# Single substitutions in a minibinder against a Nudix hydrolase domain

The surface covered by this binder was a stretch of β-strands bearing leucine, isoleucine and tyrosine side chains, bordered by a loop and several charged residues. It belonged to a Nudix hydrolase domain-containing protein from Candidatus Magasanikbacteria. All structures and outcomes here came from computation, not laboratory measurement.

Target sequence: MKNDDKKIYLGVYGIFIQNEKILVIKKARGPYTGQYDLPGGGLNFDENVEDALKREFVEETNAVIKETNLIGINEYRCQYKKEDGKMKDFHHLGIYYKVDITVENLKTSPDGQDSNGALFVDIKDLNSKNTSPIAFGMILKAYTLSSTTKSTTENN

Starting binder, 63 residues: GPSGKGEFDNAKDLLAFLLRQAGKQKEPEFRDLLRKVFKEAEEEMDEEERREFRKAFDEMMSQ

Predicted complex (target, then binder):
């Protein structure tokens, strides 16, 4: 084993945008700690992609997904320093969906794992510094697609 | 399964996992992911594994 700290992480994530606001979480752990990121996470062994996404949304946000539409795949590679001073290679692959949800009581408290809580933010307040690099481009892609599908002035 | 959700020790294991999902995901983006991971995983395969993975991959991509 040439690099014992080298892992590949695959996660599935959802983007919910409504009224120029986006549902995000604050990262509690990992290379994106302290940044905004999307609700989501890894798949269990026998779990398909959409079931994992639905489970992660309930766990991290209390939101229930109604619909999903695949937006795309993204990846990010970085190295970061662990608490013991050693560098860890991190290769993150993400599957991104546009989602529609229902939620009664948004989970604003930490989940004790990867999330310091869910919140809605104005999409214009997200930037490359405060948002996880793997998610930021996908968020912009989803926002652009939503904007291009808005009705224009038309005669019906 | 793996020690953490969504973690894989190597690209070959990730490829095997994704091929189990591919019959349920027909979007071009998922197929692009499969291509990317296949390329990375090839460095980990012996000749027999390469033939077996190539066959499964080509079958899924031909749908």
């Amino acid at each position: 084993m040439k690099n014992d700290d080298k892992k590949i992480y695959l996660g599935v994530y959802g983007i919910f945008i409504q009224n120029e606001k986006i549902l995000v979480i604050k990262k509690a752990r990992g290379p994106y700690t302290g940044q905004y990121d999307l609700p989501g996470g890894g798949l269990n062994f026998d779990e398909n992609v959409e079931d994992a996404l639905k489970r992660e949304f309930v766990e991290e946000t209390n939101a229930v997904i109604k619909e999903t539409n695949l937006i795309g795949i993204n990846e990010y590679r970085c190295q970061y320093k662990k608490e013991d001073g050693k560098m860890k290679d991190f290769h993150h692959l993400g599957i991104y969906y546009k989602v529609d949800i229902t939620v009664e009581n948004l989970k604003t408290s930490p989940d004790g794992q990867d999330s310091n809580g869910a919140l809605f933010v104005d999409i214009k307040d997200l930037n490359s510094k405060n948002t996880s690099p793997i998610a930021f481009g996908m968020i912009l892609k989803a926002y652009t697609l939503s904007s291009t599908t808005k009705s224009t002035t038309e005669n019906n | 399964g793996p020690s953490g959700k969504g973690e894989f020790d190597n690209a070959k294991d990730l490829l095997a996992f994704l091929l189990r999902q591919a019959g349920k995901q027909k979007e071009p983006e998922f197929r692009d992911l499969l291509r990317k991971v296949f390329k990375e995983a090839e460095e980990e395969m012996d000749e027999e594994e390469r033939r077996e993975f190539r066959k499964a991959f080509d079958e899924m991509m031909s749908q």

Each step made one substitution in the running best, initially the starting binder, and was judged against it.

## Step 1: P2F

In a word, the predicted effect of P2F was neutral. Neither proline nor phenylalanine held a lasting contact with the target from this spot in the binder's N-terminal loop, so the added ring apparently found nothing to bury itself against. The proline stayed.

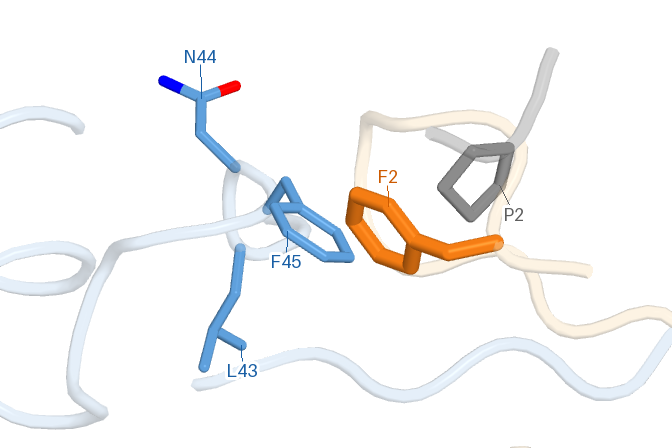
P2F near target L43, N44 and F45, with the old side chain in gray, the new one in orange and target residues in blue. Throughout, dashed lines are the polar contacts of just the one model drawn; the text counts only contacts that most of the models share.

## Step 2: L18F

The L18F variant was predicted to perform on par with the running best. In the binder's first helix, leucine only grazed target L10, whereas the larger phenylalanine rested against it. Binder E29 meanwhile lost contact with target G72, which may have offset the gain. L18 was retained.

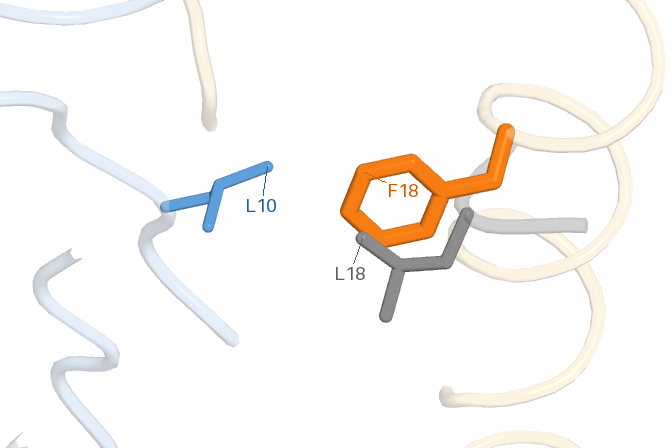
L18F beside target L10.

## Step 3: L33I

The computed effect of L33I on binding was neutral. From the binder's second helix, both isomers lay against target I73 and L93, a greasy patch that seemed indifferent to where the side chain branched. Binder E7 reached target K7 and binder E29 reached target L70, while binder F17 left target L10. The substitution was not kept.

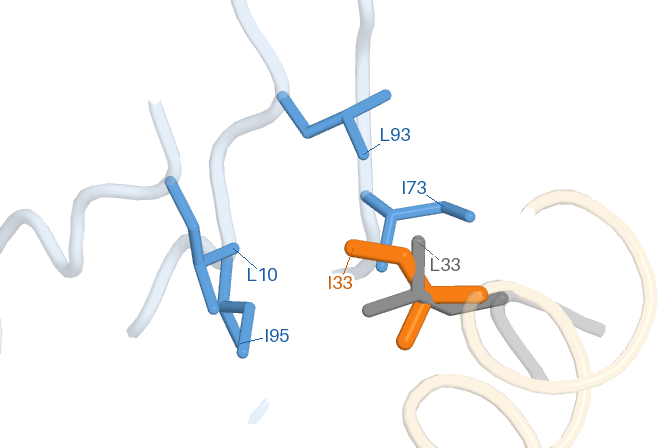
L33I among target L10, I73, L93 and I95.

## Step 4: G6P

The bottom line on G6P was poorer predicted binding. Glycine, in the binder's N-terminal loop, made a backbone-to-backbone hydrogen bond with target L10. Proline lost that bond and leaned against target G42 and L43 instead. It has no amide hydrogen to donate and restricts the backbone, either of which could have hurt. G6 stayed.

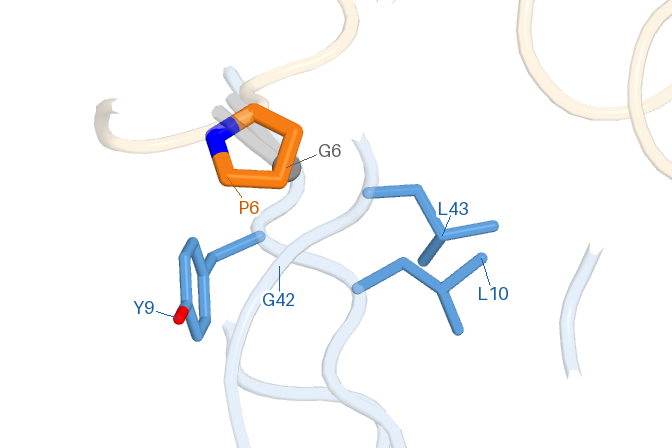
G6P with target Y9, L10, G42 and L43.

## Step 5: K36S

K36S left predicted binding essentially as it was. Lysine in the binder's second helix formed a salt bridge with target E75, while the short, uncharged serine made no persistent contact. The ion pair seemed to be worth little, as is common where water competes for the charges. The running best kept K36.

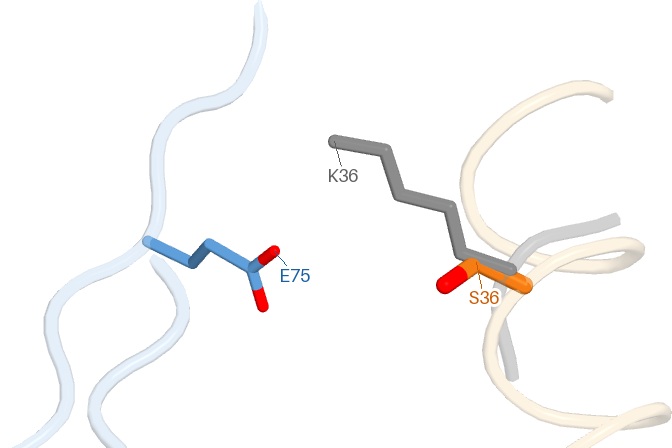
K36S opposite target E75.

## Step 6: E27Q

Summed up in a word, E27Q was neutral in the prediction. Glutamate and glutamine both lay against target L70 from the loop between the binder's first two helices. That contact probably used the methylene groups they share, leaving the charge unimportant. E27 remained.

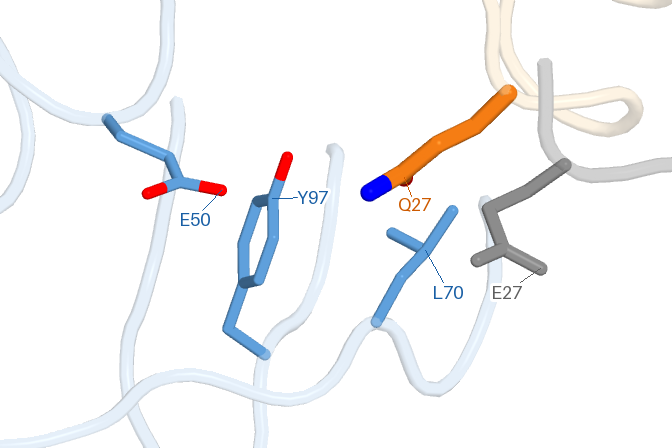
E27Q near target E50, L70 and Y97.

## Step 7: K5S

The K5S variant did about as well as the running best in the model. The loop lysine lay along target G42 and N44 but also sat close to the like-charged target R55, whereas serine merely brushed target Y9. Binder E29 gained target L70, while binder F17 and L33 lost target L10 and L93, respectively. Relief from repulsion may have balanced the lost packing. K5 was retained.

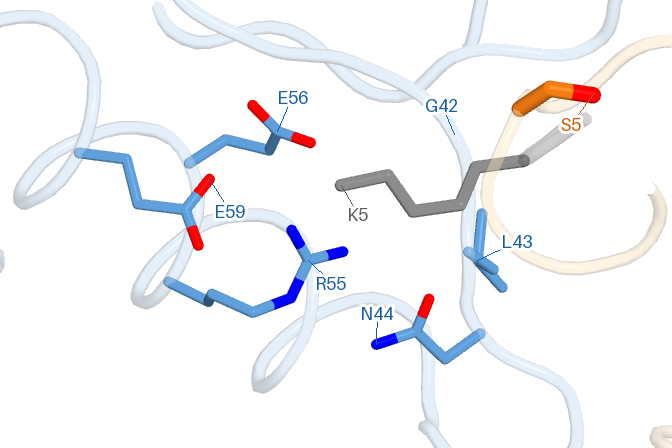
K5S with target G42, L43, N44, R55, E56 and E59.

## Step 8: Q25I

Judged against the running best, Q25I had a neutral predicted effect. In the binder's interhelical loop, glutamine's hydrogen bond to target Y97 gave way to a nonpolar contact between isoleucine and target V49. Binder K5 also picked up target L43, and binder L33 lost target L93. The exchange appeared to be an even one, and it was not carried forward.

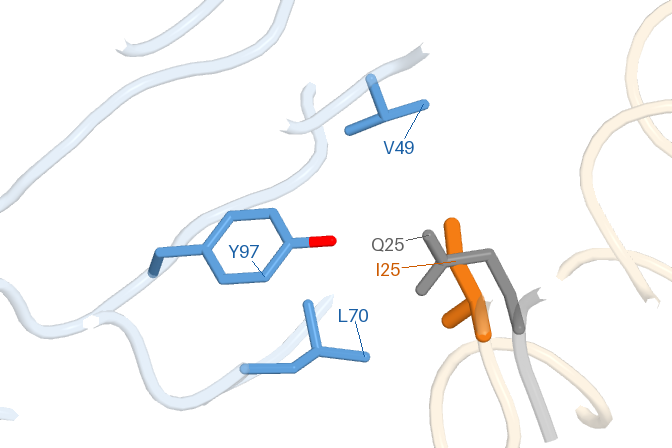
Q25I near target V49, L70 and Y97.

## Step 9: V37T

For V37T, the bottom line was improved predicted binding. Valine in the binder's second helix only skimmed target L93, and threonine, similar in shape but with a hydroxyl replacing a methyl, had no stable contact at all. Binder E29 moved from target G72 to the more hydrophobic I73. These contacts did not clearly explain the gain, which may have been indirect. The V37T variant became the running best.

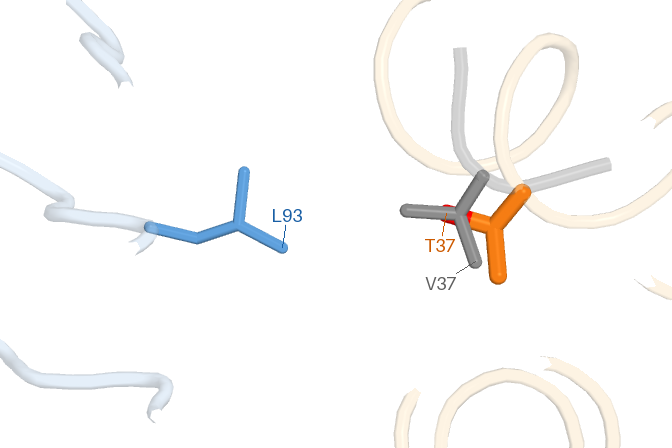
V37T near target L93.

## Step 10: E29T

E29T weakened predicted binding. From the binder's second helix, glutamate stretched across target L70 and I73, whereas the shorter threonine touched target G72 and I73. A salt bridge between binder K5 and target E56 also disappeared. The loss of reach may have mattered, as may threonine's lower helix propensity. E29 stayed.

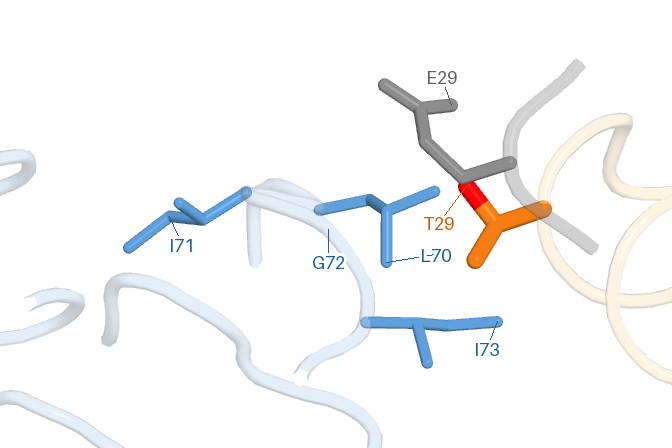
E29T over target L70, I71, G72 and I73.

## Step 11: G6K

One word for the predicted result of G6K would be worse, and by a wide margin. Lysine preserved the backbone hydrogen bond to target L10, but neighboring binder K5 came away from target G42 and N44, and from the repulsive R55. Since proline had also done worse here, the bond alone was evidently not enough. The loop probably needed glycine's small size or backbone freedom to lie against the target. G6 was kept.

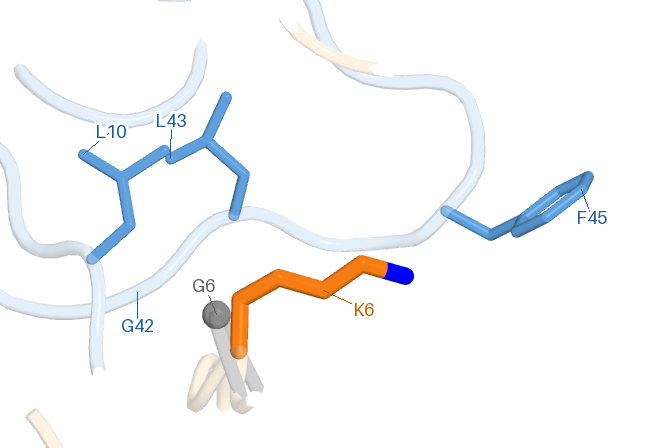
G6K with target L10, G42, L43 and F45.

## Step 12: K24L

The K24L variant was predicted to outperform the running best. Lysine in the binder's interhelical loop had no regular partner, whereas leucine settled against target V49, plausibly shielding nonpolar surface that a charged side chain suited poorly. Binder E29 also gained a contact with target G72, a hydrogen bond to the backbone of target I73 and a salt bridge with target K141, any of which may have contributed. K24L joined V37T in the running best.

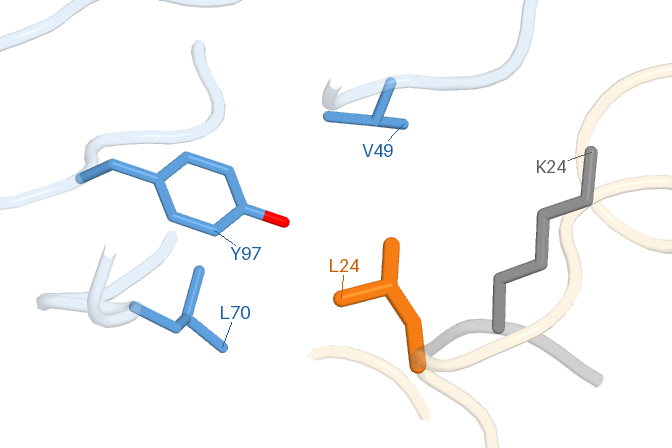
K24L near target V49, L70 and Y97, with the old binder laid onto the new pose.

## Step 13: L24I

The modelled effect of L24I on binding was an improvement. Where leucine had met target V49, isoleucine met target I95 on the strands, and the backbone of binder A22 gained a hydrogen bond to target N48. Binder E29 gave up the contacts it had just acquired, suggesting that they were dispensable. Both aliphatic residues had thus improved on lysine, and the β-branched one perhaps seated the loop better. I24 was carried forward with T37.

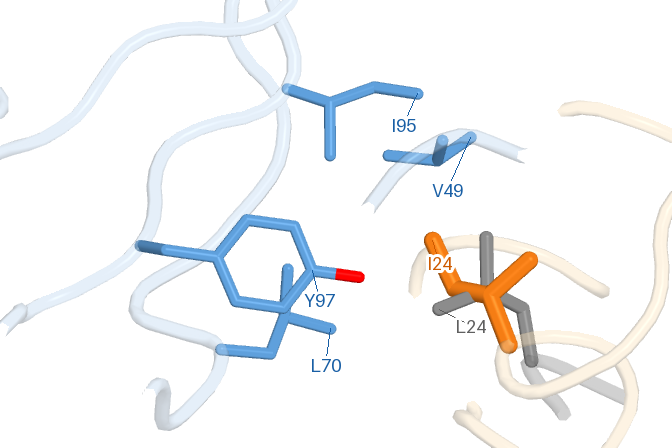
L24I among target V49, L70, I95 and Y97.

## Step 14: L33F

L33F came down to no real change in predicted binding. Phenylalanine covered target I73 and L93 as leucine did, although binder L14 lost target I8 and binder E29 lost target I73. With leucine, isoleucine and phenylalanine all comparable, this helix position seemed to accept hydrophobic side chains of varied shape. L33 remained.

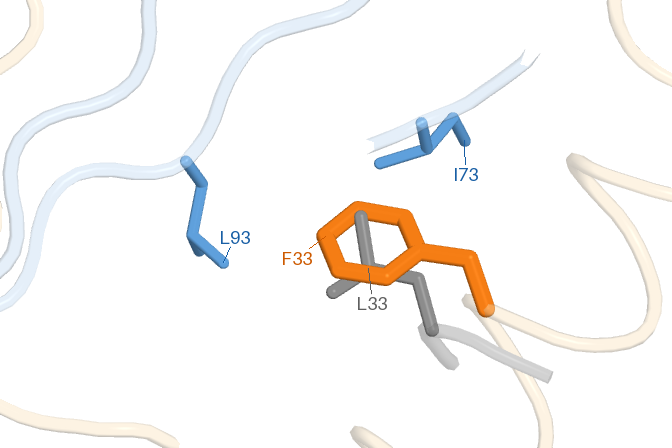
L33F against target I73 and L93.

## Step 15: Q21N

Q21N sharply weakened predicted binding. At the start of the binder's interhelical loop, glutamine hydrogen-bonded to the backbone of target E47 and V49 and also lay against V49. Asparagine, one methylene shorter, bonded to the backbone of target F45 instead.

Binder R20 lost its own bond to that backbone, and binder F8 and F17 both left target L10. New contacts from binder E7, F30 and L33 to target K7, L10 and E75, respectively, did not compensate. Glutamine's length probably placed its amide where it could anchor the target loop without disturbing its neighbors. Q21 stayed.

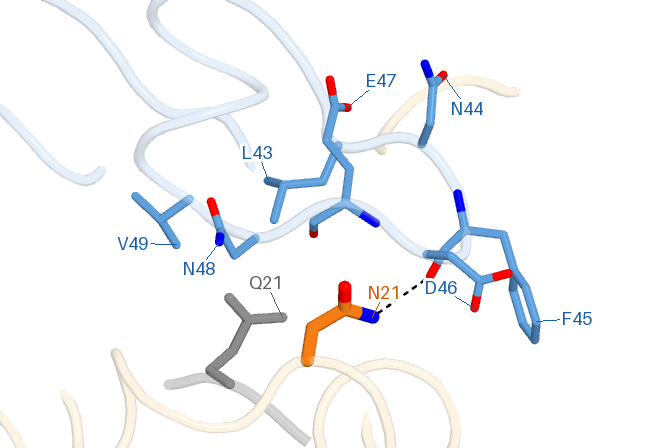
Q21N beside the target stretch from L43 to V49.

## Step 16: L14H

The word for L14H, as predicted, was worse. Both residues touched target I8 from the binder's first helix, so a change of partners did not account for the result. The polar imidazole was presumably a poorer match than leucine for this aliphatic surface. L14 was retained.

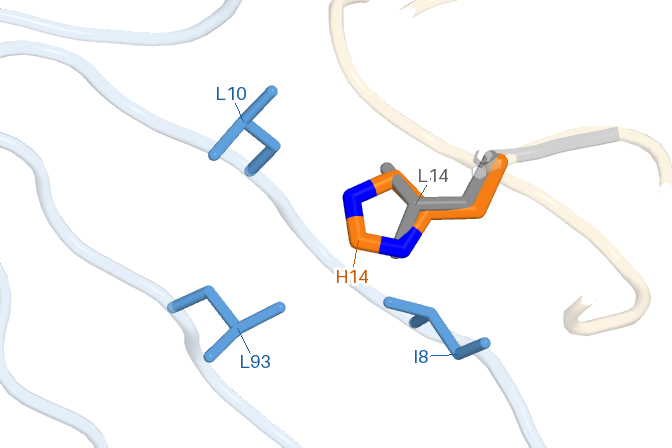
L14H with target I8, L10 and L93.

## Step 17: D9F

The D9F variant fell below the running best in the prediction. Aspartate in the binder's N-terminal loop formed a salt bridge with target K7. Phenylalanine instead made a backbone hydrogen bond with target I8 and nestled among target L10, L43 and F45, and the binder's pose shifted.

Binder E7 gained a backbone bond to target L43 and a contact with target N44, and binder F8 met target K7. However, binder G6 lost its backbone bond to target L10, and binder K5 left target G42 and N44. The ring seemed to have drawn the loop out of register, at a cost greater than its new packing repaid. D9 stayed.

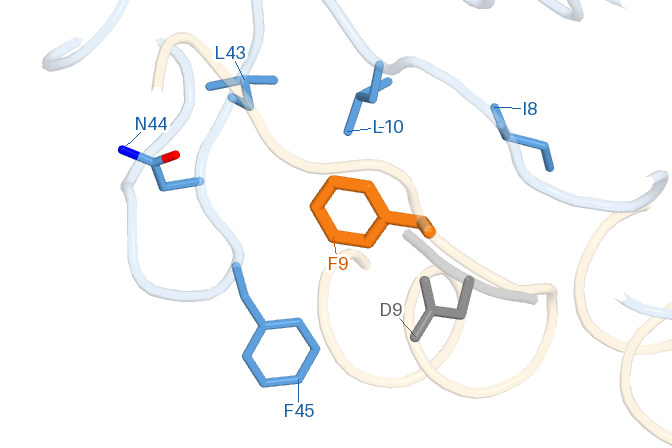
D9F with target I8, L10, L43, N44 and F45, with the old binder laid onto the new pose.

## Step 18: G23A

Measured against the running best only in the model, G23A reduced binding. Neither residue engaged the target directly, yet both neighbors in the binder's interhelical loop let go: A22 lost its backbone hydrogen bond to target N48, and I24 lost target I95. The turn likely relied on a backbone conformation that glycine adopts more easily than alanine. G23 was kept.

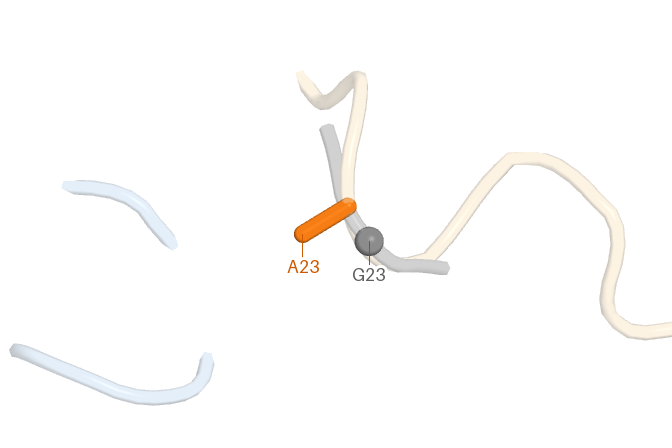
G23A, with no target residue close enough to be drawn.

## The final design

The best design came from step 13 and differed from the start by K24I+V37T. Its predicted binding was far better than the starting binder's, and its interface was modelled with confidence.

Final sequence: GPSGKGEFDNAKDLLAFLLRQAGIQKEPEFRDLLRKTFKEAEEEMDEEERREFRKAFDEMMSQ

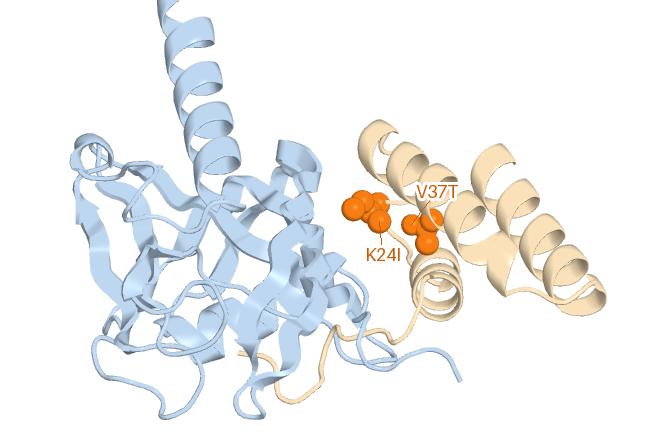
The final complex, with the target in pale blue, the binder in pale orange and the side chains that differ from the start as orange spheres.

## What the predictions favored against this target

The predictions favored a binder that gripped the target's backbone with two loops and covered the hydrophobic strands alongside. In the N-terminal loop, binder G6 bonded to the backbone of target L10 and L43, binder F8 paired with target I8, and binder D9 formed a salt bridge with target K7. Glycine was preferred at position 6, and aspartate over phenylalanine at position 9.

In the interhelical loop, the preferred residues were glutamine at 21, long enough to reach the backbone of target E47 and V49, glycine at 23, and an aliphatic side chain at 24, with isoleucine against target I95 the best of those tried.

On the binder's helices, leucine was favored over histidine at 14, facing target I8, and glutamate over threonine at 29. Position 33 accepted each hydrophobic residue tried against target I73 and L93, while threonine at 37 helped for unclear reasons. Binder F17 and F30, against target L10 and I73 respectively, and the salt bridge from binder E40 to target R77 were never tested by substitution. The changes tried at binder positions 2, 5, 18, 25, 27 and 36 made little difference.

The predictions argued most strongly against shortening binder Q21 or putting lysine at position 6. More broadly, they disfavored replacing glycine at 6 or 23, adding polarity at 14, and buying extra hydrophobic contact at the price of the N-terminal loop's register.